The binder covers a surface of a HIT domain-containing protein from Pseudomonadota that is made mostly of loops, with a few strand residues alongside. One long loop stretch supplies much of it, presenting aromatic rings, a proline, several alanines and a few charged side chains.

Target sequence: MIDACCPLCDLDEKSGLWANKDCLVVSAQAAGVGTICRVVWRNHVREMSDLGPTERCAFMDTVFAVEAAMRRHGRPVKMNLASLGNLVPHLHWHVIPRYEDDAYFPDAIWAAARRPGAEHLLSDELLRGALCEVLGQPPKSRL

The starting design is a helical minibinder of 76 residues: GLTRAEQRKLSRDARNLINSFKRRQRQGKLTKQDIANLAAAKVALARGDFAVLKPVHDKMFASYQKIQQKLRRQLQ

The two are predicted to dock like this:
């Protein structure tokens, strides 16, 4: 199931915000929050410490670029960064803008909803532009 | 009845639920009961009918919490 049915091994990079040979940035809409991003290591690697030091740095630089783009365009009160993987043990980081009126604040988005949250949507086009400014054009330029 | 502060909170919460349910409706993900509650909530909110809005809001929020619990597990 994990290797044969891993939903992150075969992500369609055409729907993503940014990619290079090592990783892919995708957005999603999280009910009660709005737009979130995931930064996904392309190869099926389980843990950050399975990466070499150069790979770890490059991966986290991508995470930080996504964080910066979402801060710039969403103006959240806080960012949450999380690498979990209990259900999908394929290395990825959630990049989650938080607002006082989201469904969970001040709890993590994995807690029970406290309220029907305002959903704060971010434009994929604005996020793509911001990511290209920081990280450069993706090698496969359709992103 | 509800105080003015409680009415403002209910109105805000109901708008947020309505927006969430509208998005799920466009995705084809609402049950028949959710669709009925959405329609009733829109009417009650537009009329300022808090006696009707409150129980509809509460039913919608219970459904919302179940959906959030499922999505929460999928985001890991």
């Amino acid at each position: 199931m994990i290797d044969a049915c891993c939903p992150l091994c075969d992500l369609d990079e055409k729907s993503g915000l940014w990619a290079n040979k090592d990783c892919l940035v995708v957005s999603a809409q999280a009910a009660g929050v709005g737009t979130i991003c995931r930064v996904v290591w392309r190869n099926h690697v389980r843990e950050m410490s399975d990466l070499g030091p150069t790979e770890r740095c490059a991966f986290m630089d991508t995470v930080f670029a996504v964080e910066a783009a979402m801060r710039r365009h969403g103006r959240p009160v806080k960012m949450n960064l999380a690498s979990l993987g209990n259900l999908v043990p394929h290395l990825h980081w959630h990049v989650i803008p938080r607002y006082e009126d989201d469904a969970y604040f001040p709890d993590a988005i994995w807690a029970a909803a406290r309220r029907p949250g305002a959903e704060h949507l971010l434009s994929d086009e604005l996020l793509r532009g911001a990511l290209c400014e920081v990280l450069g054009q993706p090698p496969k330029s359709r992103l | 009845g509800l105080t003015r502060a409680e009415q403002r909170k209910l109105s805000r919460d109901a708008r947020n639920l309505i927006n969430s349910f509208k998005r799920r409706q466009r995705q084809g993900k609402l049950t028949k009961q959710d669709i009925a509650n959405l329609a009733a909530a829109k009417v009650a909110l537009a009329r300022g009918d808090f006696a009707v809005l409150k129980p509809v809001h509460d039913k919608m929020f219970a459904s919302y919490q179940k959906i959030q619990q499922k999505l929460r597990r999928q985001l890991q």

Binder helix 1 lies against target residues P116 to E119. Helix 3 runs from target P116 past Y104 and W110, bringing the binder's C-terminus to target L87 and H94. All structures and binding effects described here come from computation, not measurement. Each trial mutates the working design, meaning the best binder so far, and is compared with it. Residues belong to the binder unless marked as the target's.

## Trial 1: D13V

D13, on helix 1, rests against target P116. With D13V in place, predicted binding is weaker than for the working design. The variant cannot be placed reliably on the target, so its contacts are unknown. Valine's poor fit to helices may contribute, and D13 stays.

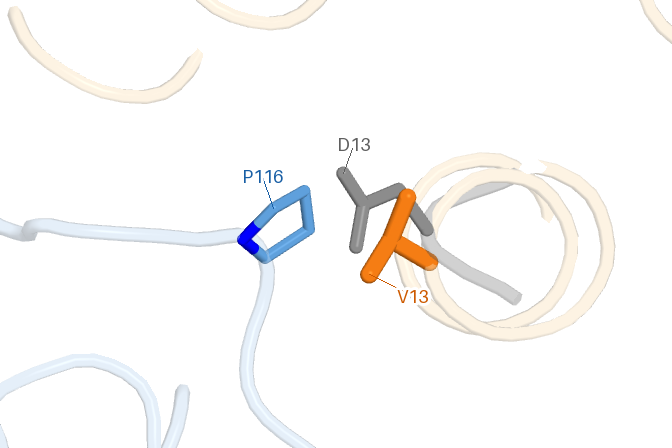
D13V beside target P116, with the old side chain in gray, the new one in orange and target residues in blue. These views use one predicted model apiece and draw its polar contacts as dashes; only those that persist from model to model count as bonds in the text.

## Trial 2: R23H+F61D

R23 on helix 1 forms a salt bridge with target E119, while F61 on helix 3 lies against target R115 and P116. In simulations, the R23H+F61D variant is predicted to bind less favorably, and it is dropped. No dependable complex emerges. Losing either the positive charge or the aromatic packing could be responsible.

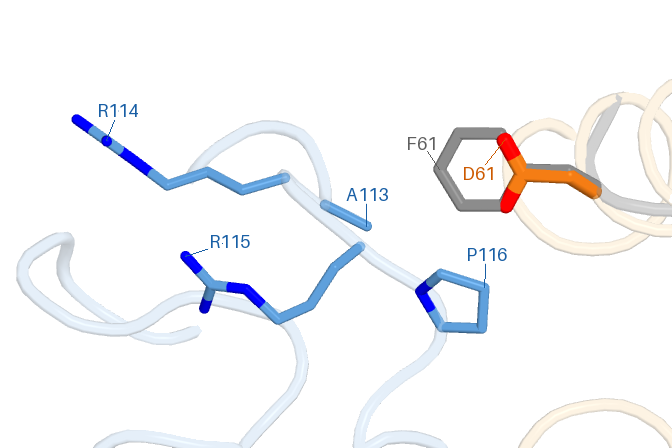
F61D, with the variant laid onto the earlier design's pose, near target A113, R114, R115 and P116.

## Trial 3: R72F

R72, on helix 3, contacts target I109, W110 and A111 and hydrogen-bonds to the backbone of the last two. Our model estimates that R72F leaves binding about the same, so it is not kept. F72 lies against target I109 and W110, and L75 gains contact with target I36. Nonpolar packing may offset the lost hydrogen bonds.

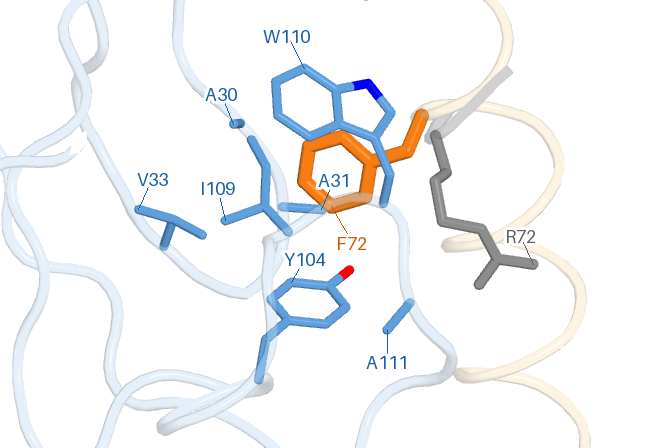
R72F among target Y104, I109, W110 and A111.

## Trial 4: N16K

N16, on helix 1, hydrogen-bonds to the backbone of target P116 and fits against target P116, G117 and A118. N16K is predicted to lower affinity and is set aside. The variant's placement is uncertain, but lysine is probably too long to reproduce the short amide's bond to the loop.

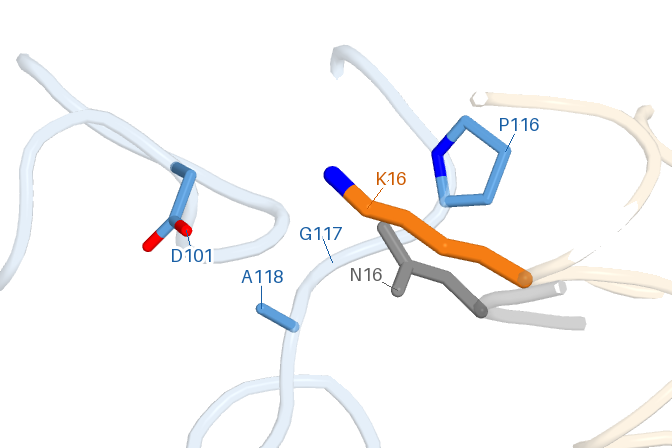
N16K near target D101, P116, G117 and A118.

## Trial 5: Q74E+L75A

Near the end of helix 3, Q74 grazes target L87, while L75 leans on target W110 and bonds through its own backbone to target H94. Computed binding by Q74E+L75A resembles that of the working design, which stays. E74 has no lasting target contact, and A75 only brushes target R38. These side chains seem to contribute little overall.

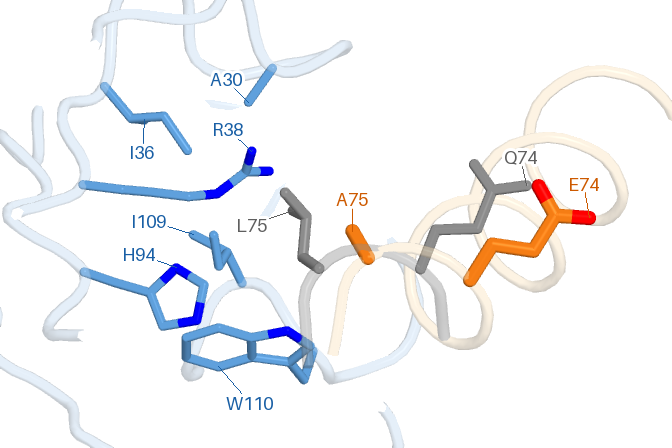
Q74E+L75A with target I36, R38, H94 and W110.

## Trial 6: Q68S

Q68, on helix 3, touches target A31 and hydrogen-bonds to its backbone and to target Y104. With Q68S in place, predicted binding is stronger, and the variant becomes the working design.

S68 gives up target A31 but keeps the bond to target Y104 and now sits against that residue. On helix 1, S20 gains a hydrogen bond to target E119, and R23 settles against target E119 and L121. A smaller side chain may let both helices seat more closely.

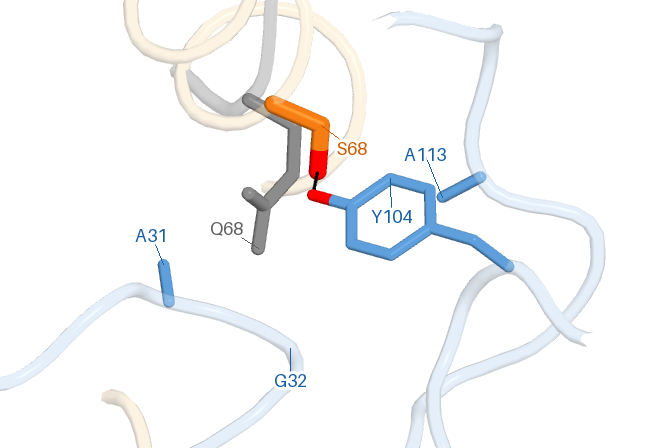
Q68S among target A31, G32, Y104 and A113.

## Trial 7: F61L

F61L puts a smaller aliphatic side chain in place of the ring that covers target R115 and P116. In simulations, the variant's computed binding is far less favorable, so F61 stays. No reliable bound structure results. Since leucine is also nonpolar, the site probably needs the ring's size or flat face.

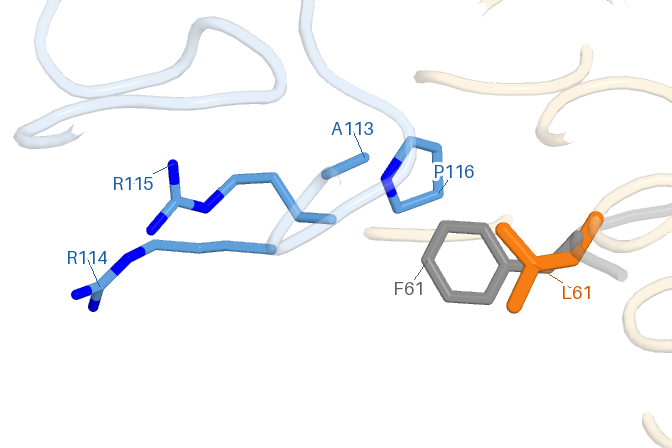
F61L beside target A113, R114, R115 and P116.

## Trial 8: S68W+R73Q

On helix 3, S68 hydrogen-bonds to target Y104, and R73 just reaches target L87. Our model estimates that S68W+R73Q diminishes binding, and the pair is dropped.

W68 contacts target A31 instead of Y104, while Q73 still grazes target L87. Y64 shifts from target A103 to A31, and N16 loses its bond and packing with target P116. The bulky tryptophan plausibly displaces the binder, though its effect is not isolated.

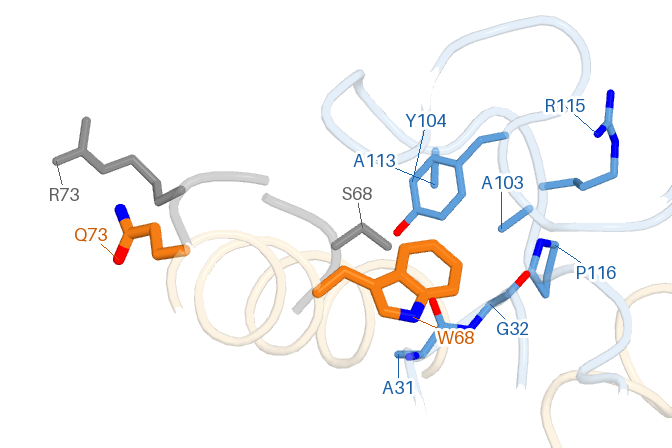
S68W+R73Q with target A31, A103, Y104 and P116.

## Trial 9: L71E

L71, on helix 3, rests on target A30. L71E is predicted to preserve affinity and is not carried forward. E71 hydrogen-bonds to the backbone of target A31, and R72 gains bonds to target Y104 and W110, but Y64 loses contact with target A113. The new bonds may only repay the lost packing and the cost of desolvating a charge.

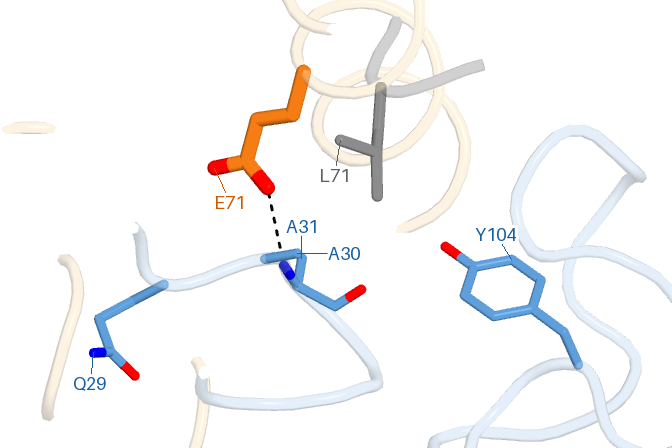
L71E near target Q29, A30, A31 and Y104.

## Trial 10: S20T

S20, on helix 1, hydrogen-bonds to target E119. Modelled binding by S20T is similar to that of the working design, which stays. T20 makes the same bond, although R23 no longer lies against target E119 and L121. That packing appears to matter little.

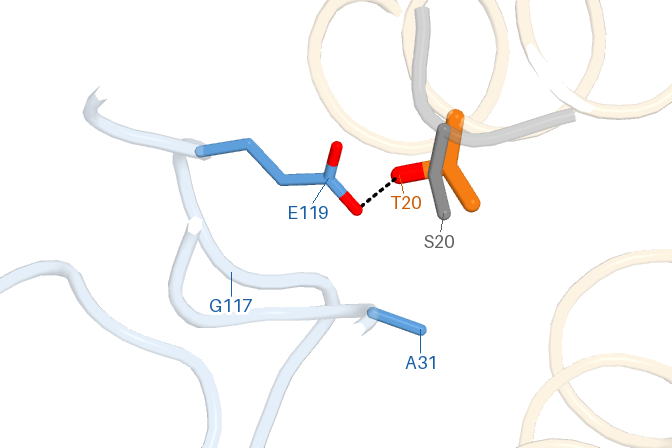
S20T near target A31, G117 and E119.

## Trial 11: Y64K

Y64, on helix 3, nestles among target A103, A113 and P116 and hydrogen-bonds to the backbone of target G117. With Y64K in place, predicted binding is far weaker, and tyrosine is retained. The model finds no convincing complex. Lysine probably cannot replace a rigid ring that both fills the space and positions a hydroxyl.

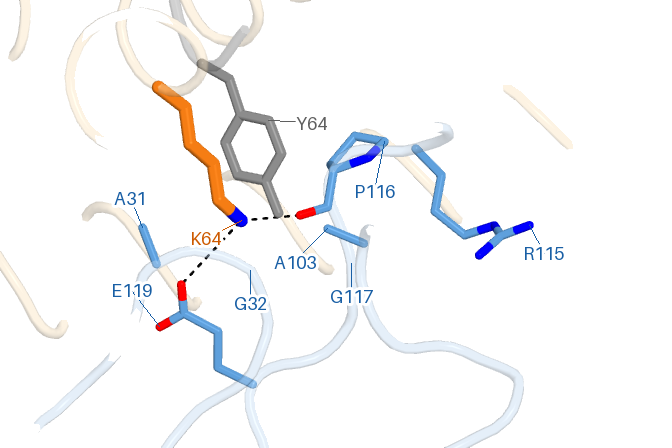
Y64K among target A103, R115, P116 and G117.

## Trial 12: N16S+L17A

N16 and L17, neighbors on helix 1, both touch target P116, and N16 also bonds to its backbone. In simulations, N16S+L17A is predicted to bind far less favorably, and it is discarded. Its contacts cannot be assigned with confidence. Shortening both side chains likely loosens the hold on the proline, but their shares cannot be separated.

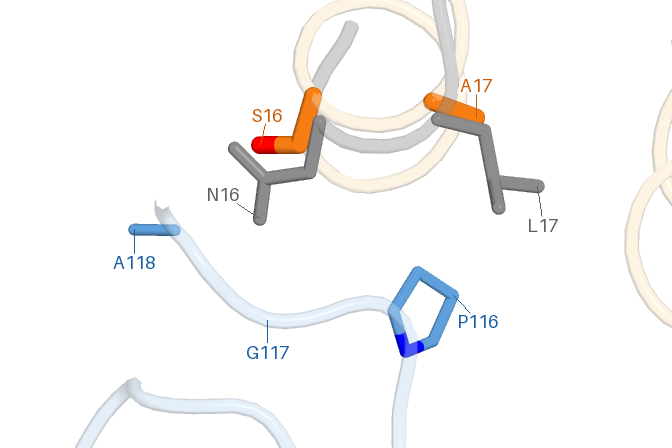
N16S+L17A, with the variant laid onto the earlier design's pose, beside target P116, G117 and A118.

## Trial 13: R73A

R73 makes only glancing contact with target L87. Our model estimates that R73A leaves binding essentially unchanged, and it is not adopted. A73 brushes the same residue, suggesting that neither length nor charge is needed here. This also points toward S68W as the liability in trial 8.

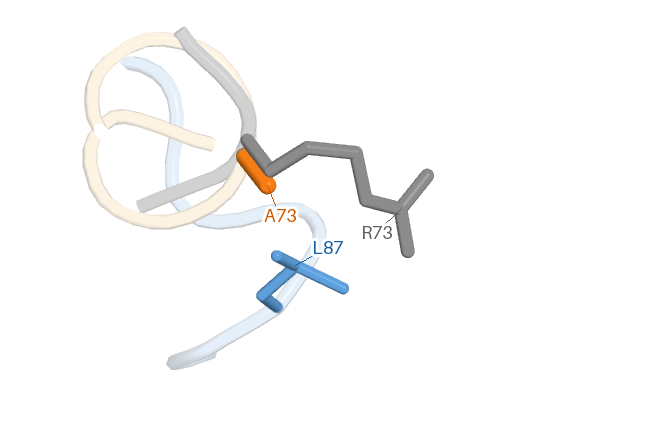
R73A beside target L87.

## Trial 14: R72N

In the working design, R72 lies against target W110 and hydrogen-bonds to its backbone. R72N is predicted to enhance affinity greatly, and it joins Q68S in the working design.

N72 touches target A31 and hydrogen-bonds to target Y104 and to the backbones of target A31 and I109, while its own backbone bonds to target W110. L75 gains contact with target A30. Helix 1 gives up some contacts: N16 with target A118, S20 with target E119 and R23 with target L121. The compact amide, both a donor and an acceptor, seems to bridge two target loops in a way that arginine and phenylalanine do not.

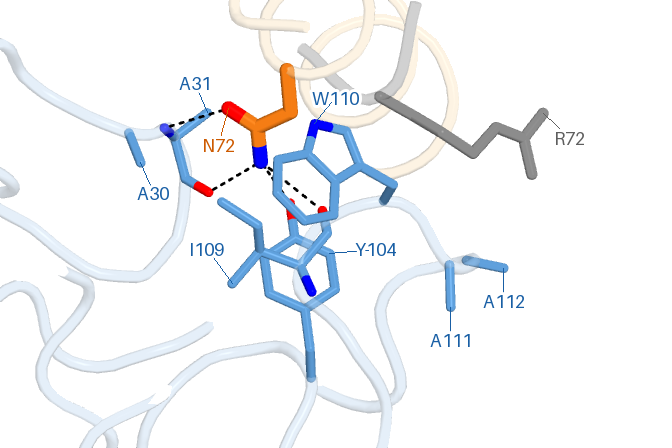
R72N among target A30, A31, Y104, I109 and W110.

## Trial 15: L17A+R23K

L17 touches target P116, and R23 pairs with target E119. Predicted binding by L17A+R23K resembles that of the working design, so the pair is not kept. A17 still reaches the proline and K23 keeps the salt bridge, while N16 gains contact with target A118 and H57 with target P116. This tolerance hints that N16S was the costlier mutation in trial 12, although the background differs.

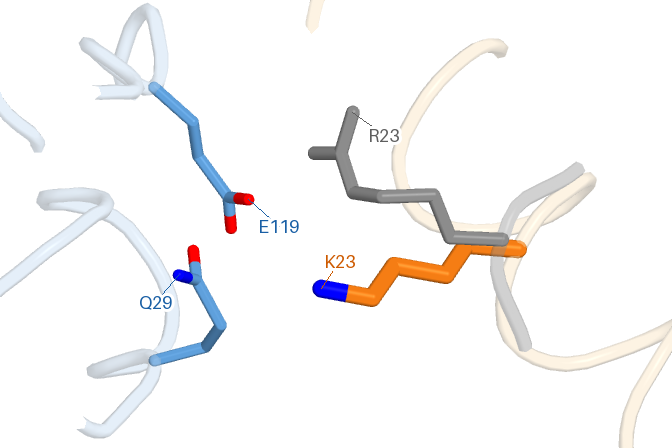
R23K near target Q29 and E119.

## Trial 16: D13E+L17F

D13 and L17 both lie against target P116, and these mutations enlarge each of them. With D13E+L17F in place, computed binding is far weaker, and the pair is dropped. Both new residues still touch the proline, N16 gains target A118, and R24 forms a salt bridge with target E119. The contacts do not explain the loss, though crowding is possible.

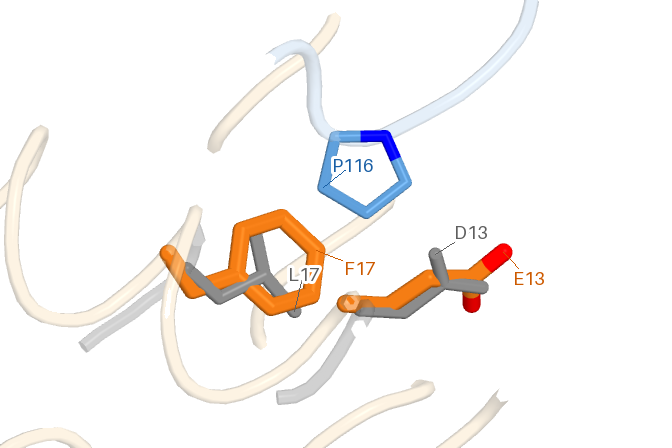
D13E+L17F beside target P116.

## Trial 17: Q69L

Q69, on helix 3, skims target W110. In simulations, Q69L is predicted to bind about as favorably as the working design, which stays. L69 lightly touches target W110 and A111, and N16 gains target A118. The position is probably too peripheral for leucine to bury much surface.

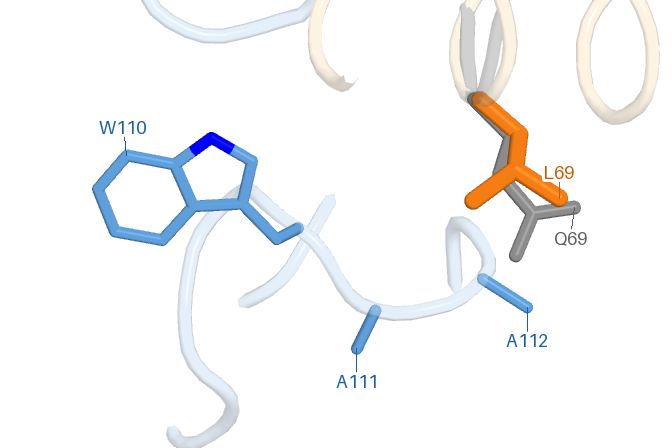
Q69L near target W110, A111 and A112.

## Trial 18: F61E

F61E introduces an acid where the phenyl ring meets target R115 and P116. It is predicted to lower affinity sharply and is rejected. No trustworthy bound arrangement emerges. Any attraction to target R115 apparently cannot replace the ring's packing, in line with the leucine and aspartate variants.

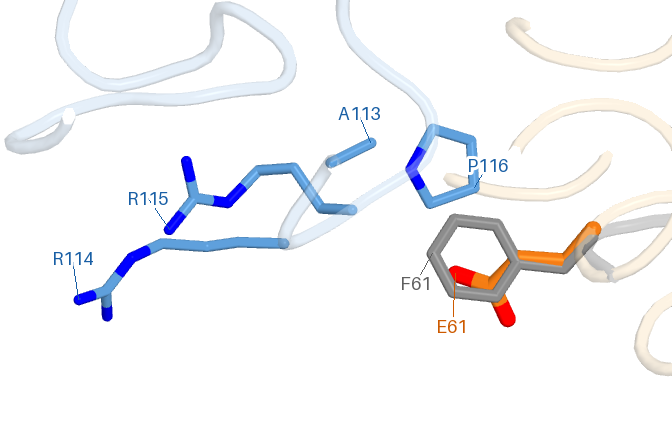
F61E, with the variant laid onto the earlier design's pose, near target A113, R114, R115 and P116.

## Trial 19: R23K+R24W

On helix 1, R23 forms the salt bridge with target E119, while R24 has no persistent target contact. Our model estimates that R23K+R24W boosts binding greatly, and both mutations are carried forward.

K23 keeps the salt bridge, and W24 only grazes target A31. N16 regains target A118, and the bond from S68 to target Y104, which had lapsed, returns. R23K was part of a neutral pair in trial 15, which hints at a role for W24, but neither mutation is tested alone. These modest contact changes do not fully explain so large a gain.

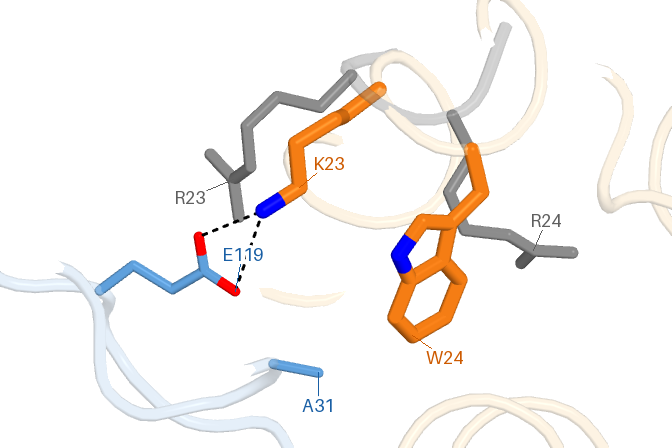
R23K+R24W with target A31 and E119.

## The final design and what the target wants

The best design overall is the trial 19 variant, carrying R23K+R24W+Q68S+R72N relative to the start. Its predicted binding is far stronger than the starting design's, and its interface is modelled with confidence.

Final sequence: GLTRAEQRKLSRDARNLINSFKKWQRQGKLTKQDIANLAAAKVALARGDFAVLKPVHDKMFASYQKISQKLNRQLQ

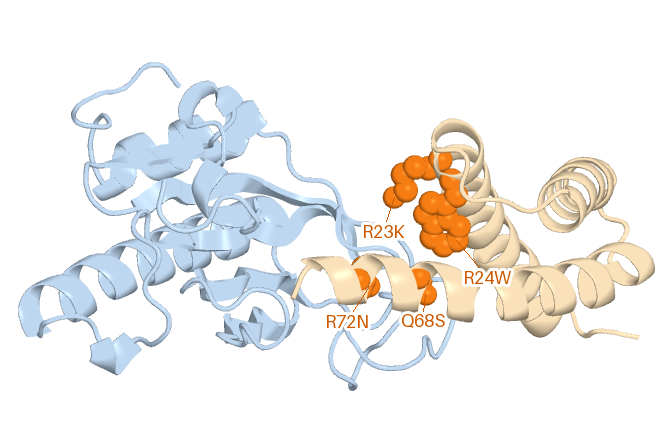
The whole final complex, with the target in pale blue, the binder in pale orange and side chains that differ from the start as orange spheres.

The predictions favor a binder that surrounds target P116 and bonds to the neighboring backbone. That calls for aromatic rings at F61 and Y64 and a short amide at N16, with D13 and L17 completing the patch. Every variant that replaces F61, Y64, N16 or D13 is predicted to bind worse, although some carry a second mutation. Position 17 tolerates alanine alongside R23K.

Around target A31, Y104 and I109, the predictions favor small polar side chains: serine at 68 and, especially, asparagine at 72. On helix 1 they favor lysine or arginine at 23 to pair with target E119, with K23 and W24 together the best combination tried. Positions 20, 69, 71, 73, 74 and 75 accept the mutations tested with little computed effect.

The changes to avoid, on these predictions, are a charged or aliphatic residue at 61, lysine at 16 or 64, valine at 13, enlarging 13 and 17 together, shrinking 16 and 17 together, and probably a bulky side chain at 68.